Swaps in a minibinder against a cellobiose-specific IIA component

The target is the cellobiose-specific IIA component of the PTS system from Halanaerobiales.

Target sequence: MSSEEIIFTIITEAGNAKGIAFEALGLAREGKFEEAEAKLKECNQFFHKAHDIQTELITKEAQGEKTEVGILMVHAQDHLATATLTKDLVTEMIKMQKEIHDLRKAGDC

Starting binder sequence: LRRYIRLNRRYLRRAQRWARSRRPTNRFIGRLVVGNIENVLRFLLRSQSSSPFTQRLAIRRAQDTGRDIEIAFAYMANN

Predicted starting complex, target first:
């Protein structure tokens, strides 16, 4: 893959992971926890695709093959970092939403 | 929410033209962008029957993706 193909792959796959994490959160807010978990698995697939590309670039740099870094690559790294944070936060938010859901059911009795 | 659905439908038509580009890198990026827009549209359309909270998340996703779509279009137009 060319440099630009690598950059835009990271941007779009990290972006997909973030979007799917948001879908999972929405499902959990509606009480659809099984669907939310399936969406988190899908989110992880997109996230790992972007993360594996970054790992390969870092490994090549450690071996002496430096990657040219322009503003577009920096933008791609921003997306990967925010995708990581979004995935981790949404995972915890879904746990909190499940607890809220269970408390409300107990209160309805 | 309808505004973002209309916008992303226009983006999809533009991206589909790039996905047929004779330039291999532009064709590759165009196909990535098509897939990304399709995911955004799926979320927007599904959210029409969802809570306001979910609708706000779909709009936020569309806003974030919109910036990257415009970046990709600008890149492909200059490549």
């Amino acid at each position: 893959m060319s440099s630009e193909e690598i950059i835009f792959t990271i941007i779009t796959e990290a972006g997909n992971a973030k979007g799917i994490a948001f879908e999972a959160l929405g499902l959990a807010r509606e009480g659809k926890f099984e669907e939310a978990e399936a969406k988190l698995k899908e989110c992880n697939q997109f996230f790992h695709k972007a993360h594996d590309i970054q790992t390969e670039l870092i490994t090549k740099e450690a071996q002496g093959e430096k990657t040219e870094v322009g503003i577009l690559m920096v933008h791609a790294q921003d997306h990967l970092a925010t995708a990581t944070l979004t995935k981790d936060l949404v995972t915890e938010m879904i746990k909190m939403q499940k607890e809220i859901h269970d408390l409300r059911k107990a209160g309805d009795c | 929410l309808r505004r973002y659905i209309r916008l992303n439908r226009r983006y999809l038509r533009r991206a589909q033209r790039w996905a047929r580009s004779r330039r291999p890198t532009n064709r590759f990026i165009g196909r990535l962008v098509v897939g990304n827009i399709e995911n955004v549209l799926r979320f927007l359309l599904r959210s029409q029957s969802s809570s306001p909270f979910t609708q706000r998340l779909a709009i936020r996703r569309a806003q974030d993706t919109g910036r990257d779509i415009e970046i990709a279009f600008a890149y492909m137009a200059n490549n």

Every structure here, like every gain, loss or lack of change, is computed rather than measured.

How does the starting binder respond to L32Q, N39R, L57W and Y75L together?

Result: A predicted gain, and all four swaps carry forward. On binder helix 2, Q32 trades nonpolar contact with target F8 and T9 for a hydrogen bond to T12, while R39 replaces a hydrogen bond to target N16 with a salt bridge to E42 and packing against N16 and F46. On helix 3, W57 keeps target F22 but loses L25, and L75 keeps target E4 but loses F8. No single swap can be credited.

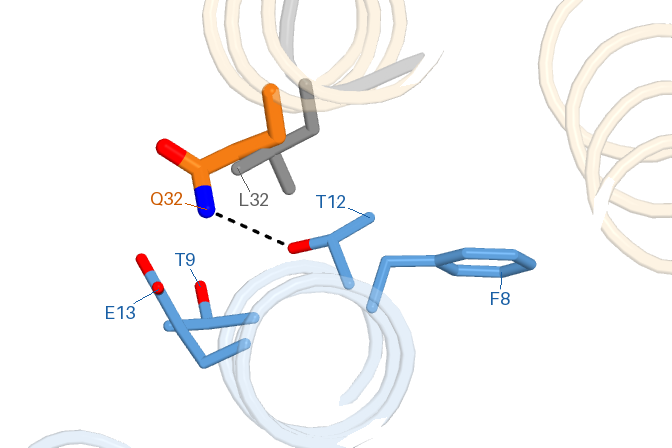
L32Q beside target F8, T9 and T12, with the old side chain gray, the new one orange and target residues blue. Throughout, dashed lines are the polar contacts of just the one model drawn; the description keeps to bonds found in a majority of the models.

What do T25K and I29W do to the best design so far?

Result: The pair is computed to be strongly unfavorable. Binder K25 forms a salt bridge with target E4 but gives up threonine's hydrogen bond to E5. W29 meets target E4 and F8 as isoleucine does. Hydrogen bonds to target T12 and N16 also vanish, suggesting that the larger side chains shift helix 2.

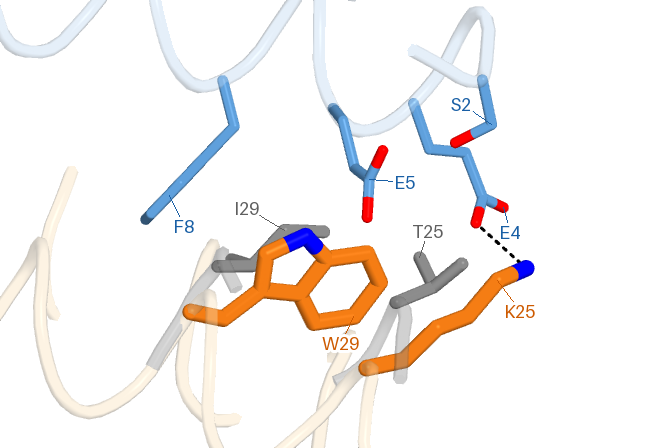
I29W and T25K near target E4, E5 and F8.

What happens with R61Q, on binder helix 3?

Result: Predicted binding is about the same, and R61 stays. Glutamine still lies against target G19 but lacks arginine's hydrogen bond to N16, so that bond and the positive charge both appear dispensable.

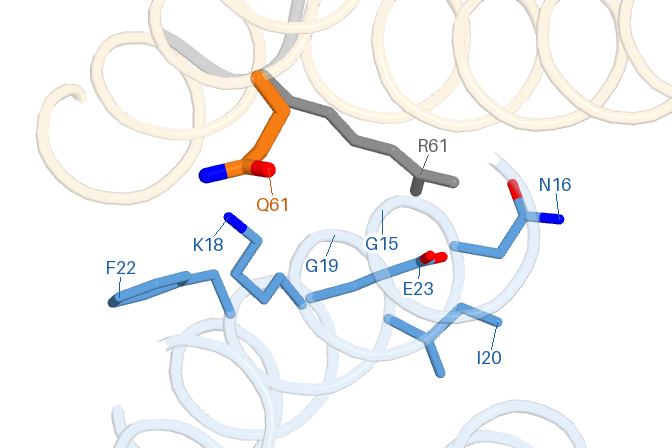
R61Q beside target N16 and G19.

How does a variant with F43L and R61K fare?

Result: A large predicted loss. Binder L43 only grazes target E23, where phenylalanine rests, and K61 bonds to the backbone of target G15 instead of to N16. Binder F53 also loses target L25 and G26. The ring at 43 may help seat this region, though either swap could be responsible.

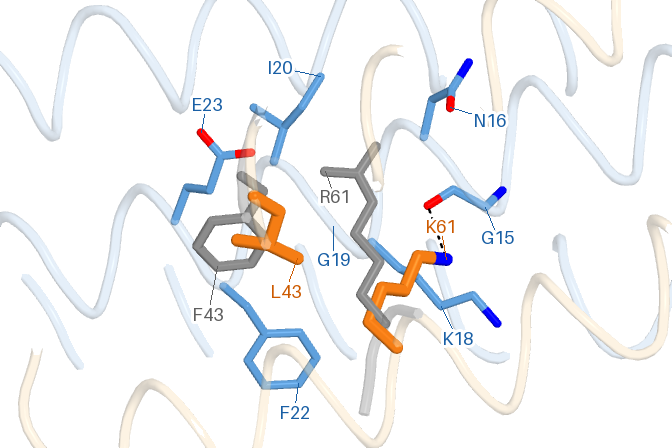
R61K and F43L near target G15, N16 and E23.

What follows from pairing Q32S with the loop swap S51F?

Result: This variant is predicted to bind worse. Binder F51 makes fuller contact with target E30, but S32 loses the hydrogen bond to target T12. Serine may be too short at 32, or a nonpolar ring may suit the acidic E30 poorly.

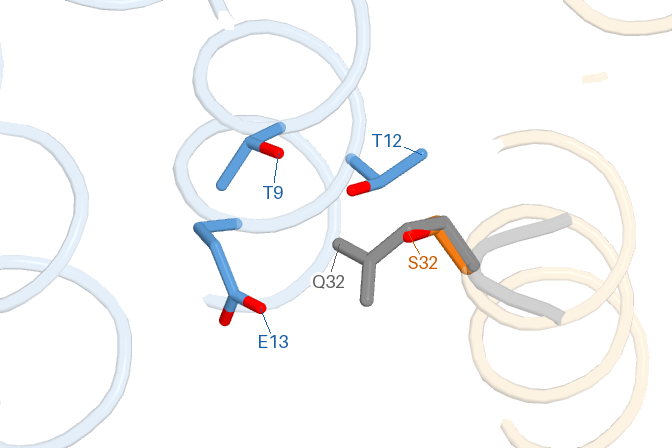
Q32S beside target T9, T12 and E13.

What is the effect of N36T with S50G?

Result: The swaps are computed to be favorable, and both are kept. Binder T36 only brushes target T12 and N16 here, without asparagine's hydrogen bond to N16, and loop position 50 remains at the fringe of target E30. These contacts do not explain the gain.

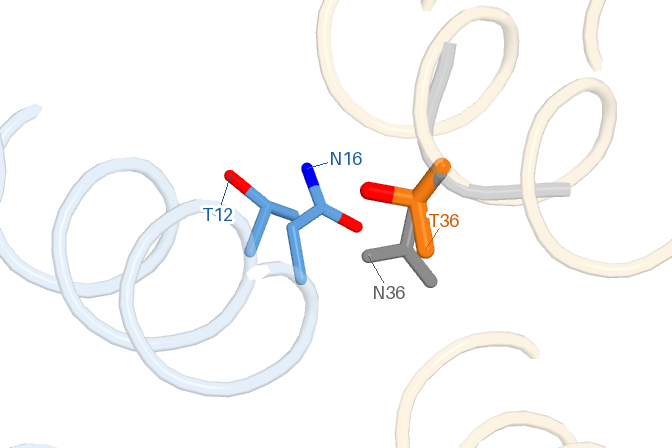
N36T beside target T12 and N16.

How do Q32L and A72Y compare with the best design so far?

Result: A predicted loss. Binder L32 settles against target T9, which glutamine only skims in this model, and Y72 meets target F8 as alanine does. Binder L75 and N79 both lose target E4, so tyrosine's bulk may displace the end of helix 3.

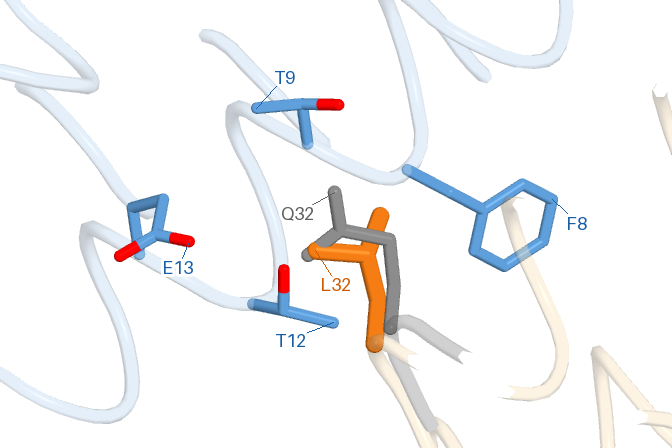
Q32L near target F8, T9 and T12.

What comes of placing glutamates through T25E and D68E?

Result: The combination is predicted to be very damaging. Binder E25 bonds to target S2 instead of E5 and brings its negative charge close to target E4, a plausible source of repulsion. Binder E68 preserves aspartate's hydrogen bonds to target H75 and H79, although its extra length may also carry a cost.

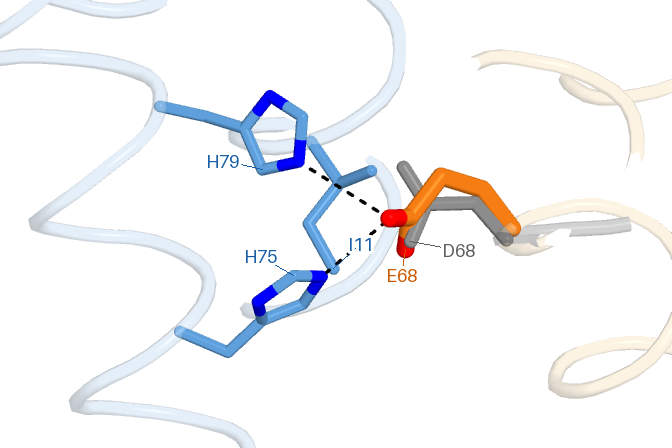
D68E beside target I11, H75 and H79.

What does F28R do on its own?

Result: It is predicted to bind far worse. Binder F28 lies against target M1 and E5; arginine gains a salt bridge to E5 but leaves M1. The hydrogen bond from binder T25 to target E5 also goes, as does the salt bridge from binder R46 to target E23. Charge pairing apparently cannot replace the aromatic packing.

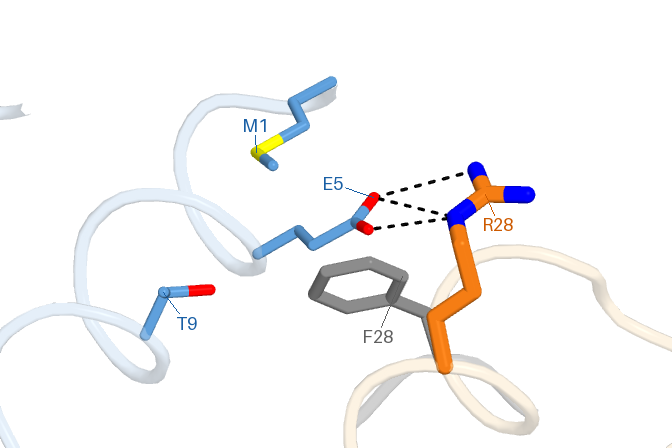
F28R near target M1, E5 and T9.

And the single swap F43I?

Result: The predicted loss is large. Isoleucine keeps contact with target E23 and adds G19, yet binder F53 comes away from target L25 and G26, as in the variant containing F43L. This supports the idea that F43 helps position its neighbors in a way these aliphatic side chains cannot.

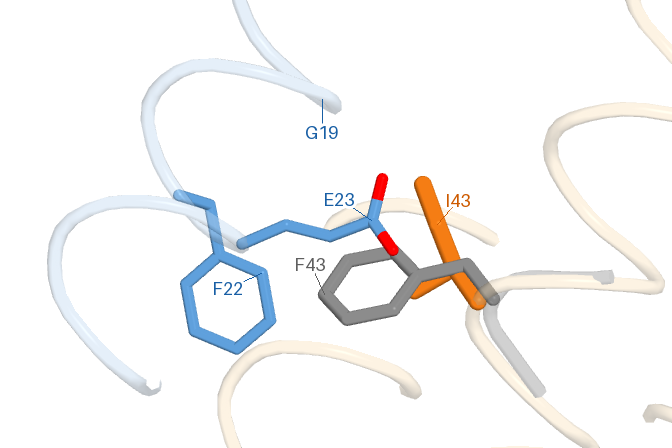
F43I beside target G19, F22 and E23.

What happens when Q32L is made alone?

Result: It is predicted to be tolerated, with little change, and Q32 stays. Leucine fits against target F8, T9 and T12 in place of glutamine's light contacts. The earlier loss with Q32L and A72Y therefore points to the tyrosine.

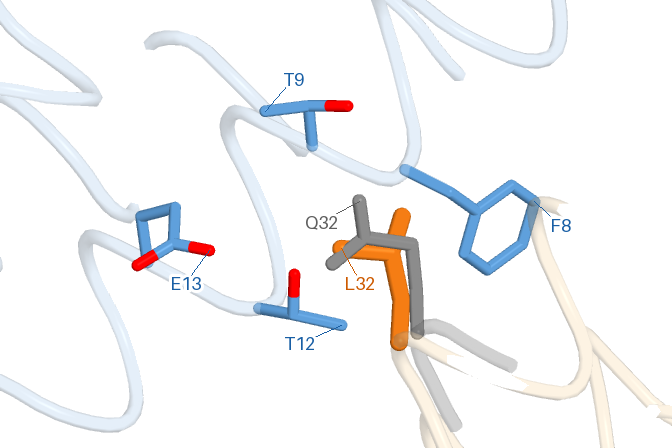
Q32L among target F8, T9, T12 and E13.

How does the binder take T25I, G50V, S51R and A72P together?

Result: The set is computed to be highly unfavorable. Beforehand, binder T25 and S51 hydrogen-bond to target E5 and E30 respectively, G50 skirts E30, and A72 meets target F8. The variant cannot be placed reliably, so its contacts are unknown. Proline may disrupt helix 3, but its effect is not isolated.

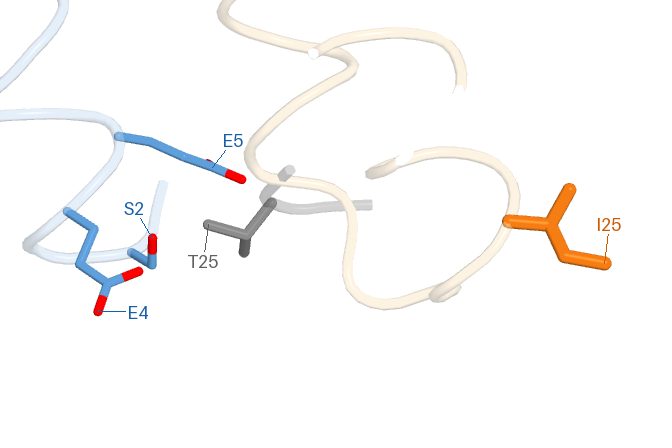
T25I near target S2, E4 and E5, with the variant laid onto the earlier design's pose.

What does reversing a charge with R61D do?

Result: The swap is predicted to be advantageous and carries forward. Aspartate hardly reaches target G15 and G19, giving up arginine's hydrogen bonds to the G15 backbone and N16. Meanwhile binder R39 leaves target E42 and F46 to bond with N16 and rest against I20. That rearrangement may help; since R61Q is neutral, simply removing arginine seems insufficient.

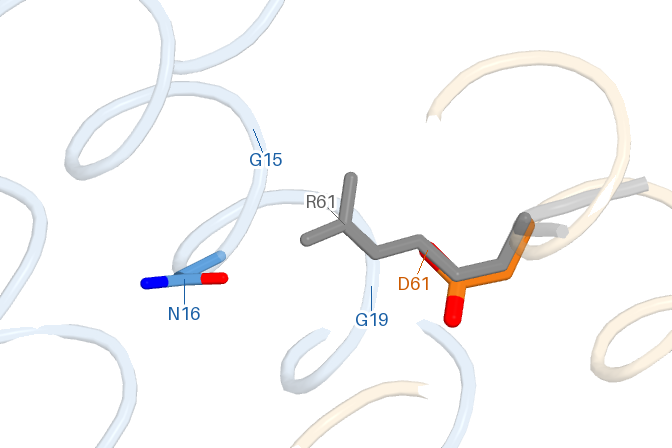
R61D beside target G15, N16 and G19.

How do the aromatic swaps I29F and R67Y fare?

Result: They bring a predicted loss. Binder F29 adds target E5 to its contacts with E4 and F8, and Y67 engages target H75 more fully than arginine. However, binder L75 and N79 lose target E4, hinting that added bulk unsettles this end of the interface.

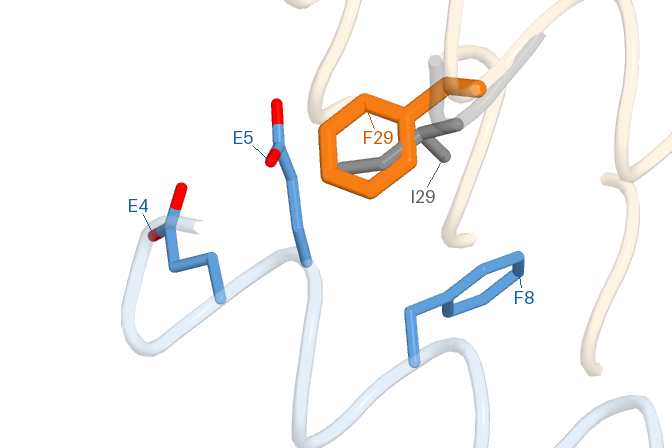
I29F near target E4, E5 and F8.

What is the outcome of F53Y with N79G?

Result: Binding is predicted to be worse. Binder Y53 retains target R29 but loses L25 and G26, perhaps because its hydroxyl suits that nonpolar patch poorly. G79 drops asparagine's hydrogen bond to target E4. Either change could account for the loss.

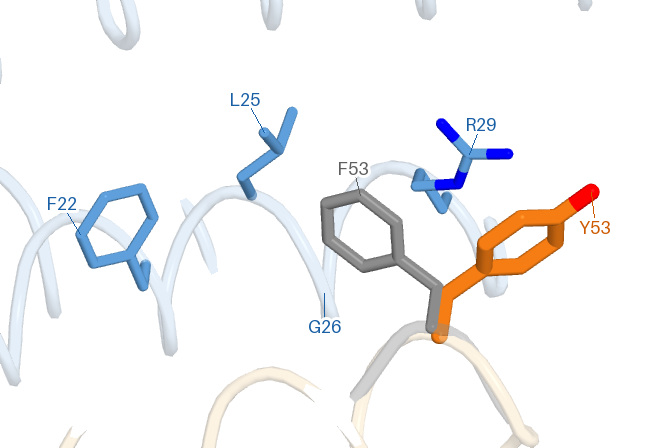
F53Y beside target L25, G26 and R29.

What if Q32L and W57L restore two starting leucines?

Result: The computed effect is neutral, and the best design so far stands. Binder L32 exchanges the hydrogen bond to target T12 for contact with F8 and T9, while L57 keeps target F22 and adds L25. Nonpolar packing may offset the missing bond.

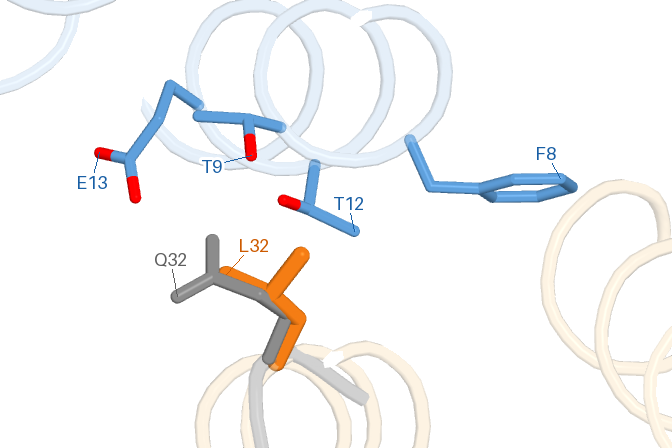
Q32L alongside target F8, T9 and T12.

What do I29P, Q32F, R39S and F43Y do together on helix 2?

Result: They are predicted to be severely damaging. The replaced binder residues contact a stretch of the target from E4 to E23, but the variant has no dependable modelled placement for comparison. A helix distorted by proline is one possible cause.

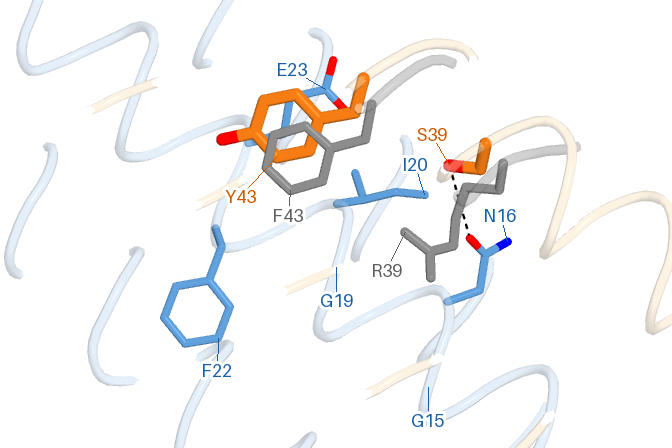
F43Y and R39S near target N16, I20 and E23.

The overall best design carries L32Q, N36T, N39R, S50G, L57W, R61D and Y75L, and is predicted to bind far better than the start, with a confidently modelled interface.

Final binder sequence: LRRYIRLNRRYLRRAQRWARSRRPTNRFIGRQVVGTIERVLRFLLRSQSGSPFTQRWAIRDAQDTGRDIEIAFALMANN

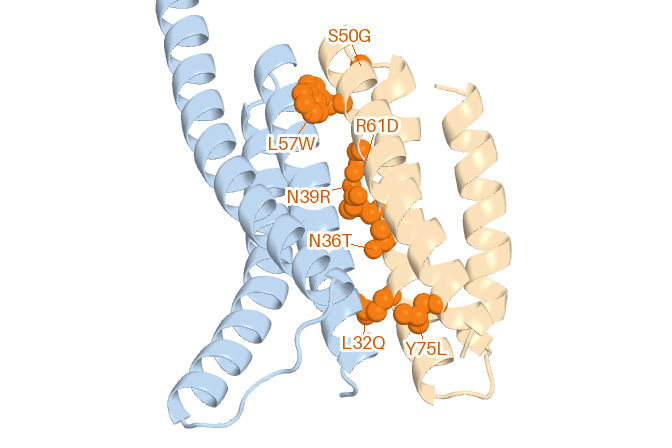
The final complex, with the target pale blue, the binder pale orange and side chains that differ from the start as orange spheres.

The predictions favor phenylalanine at binder 28, against target M1 and E5, and at 43, against target E23; single swaps support both. Combined swaps suggest keeping binder F53 against target L25, G26 and R29, threonine at 25 for its bond to target E5, and a small residue at 72 beside target F8, which binder I29, I71 and L75 also surround.

The favored model adds polar links from binder T36 and R39 to target N16, R46 to target E23 and E35, S51 and T54 to target E30, D68 to target H75 and H79, and N79 to target E4. Binder 61 does best with aspartate, 32 accepts glutamine or leucine, and 57 appears to accept tryptophan or leucine. The predictions disfavor replacing F28 or F43 and, less certainly, bulk near target F8, charge at binder 25 and proline within the contacting helices.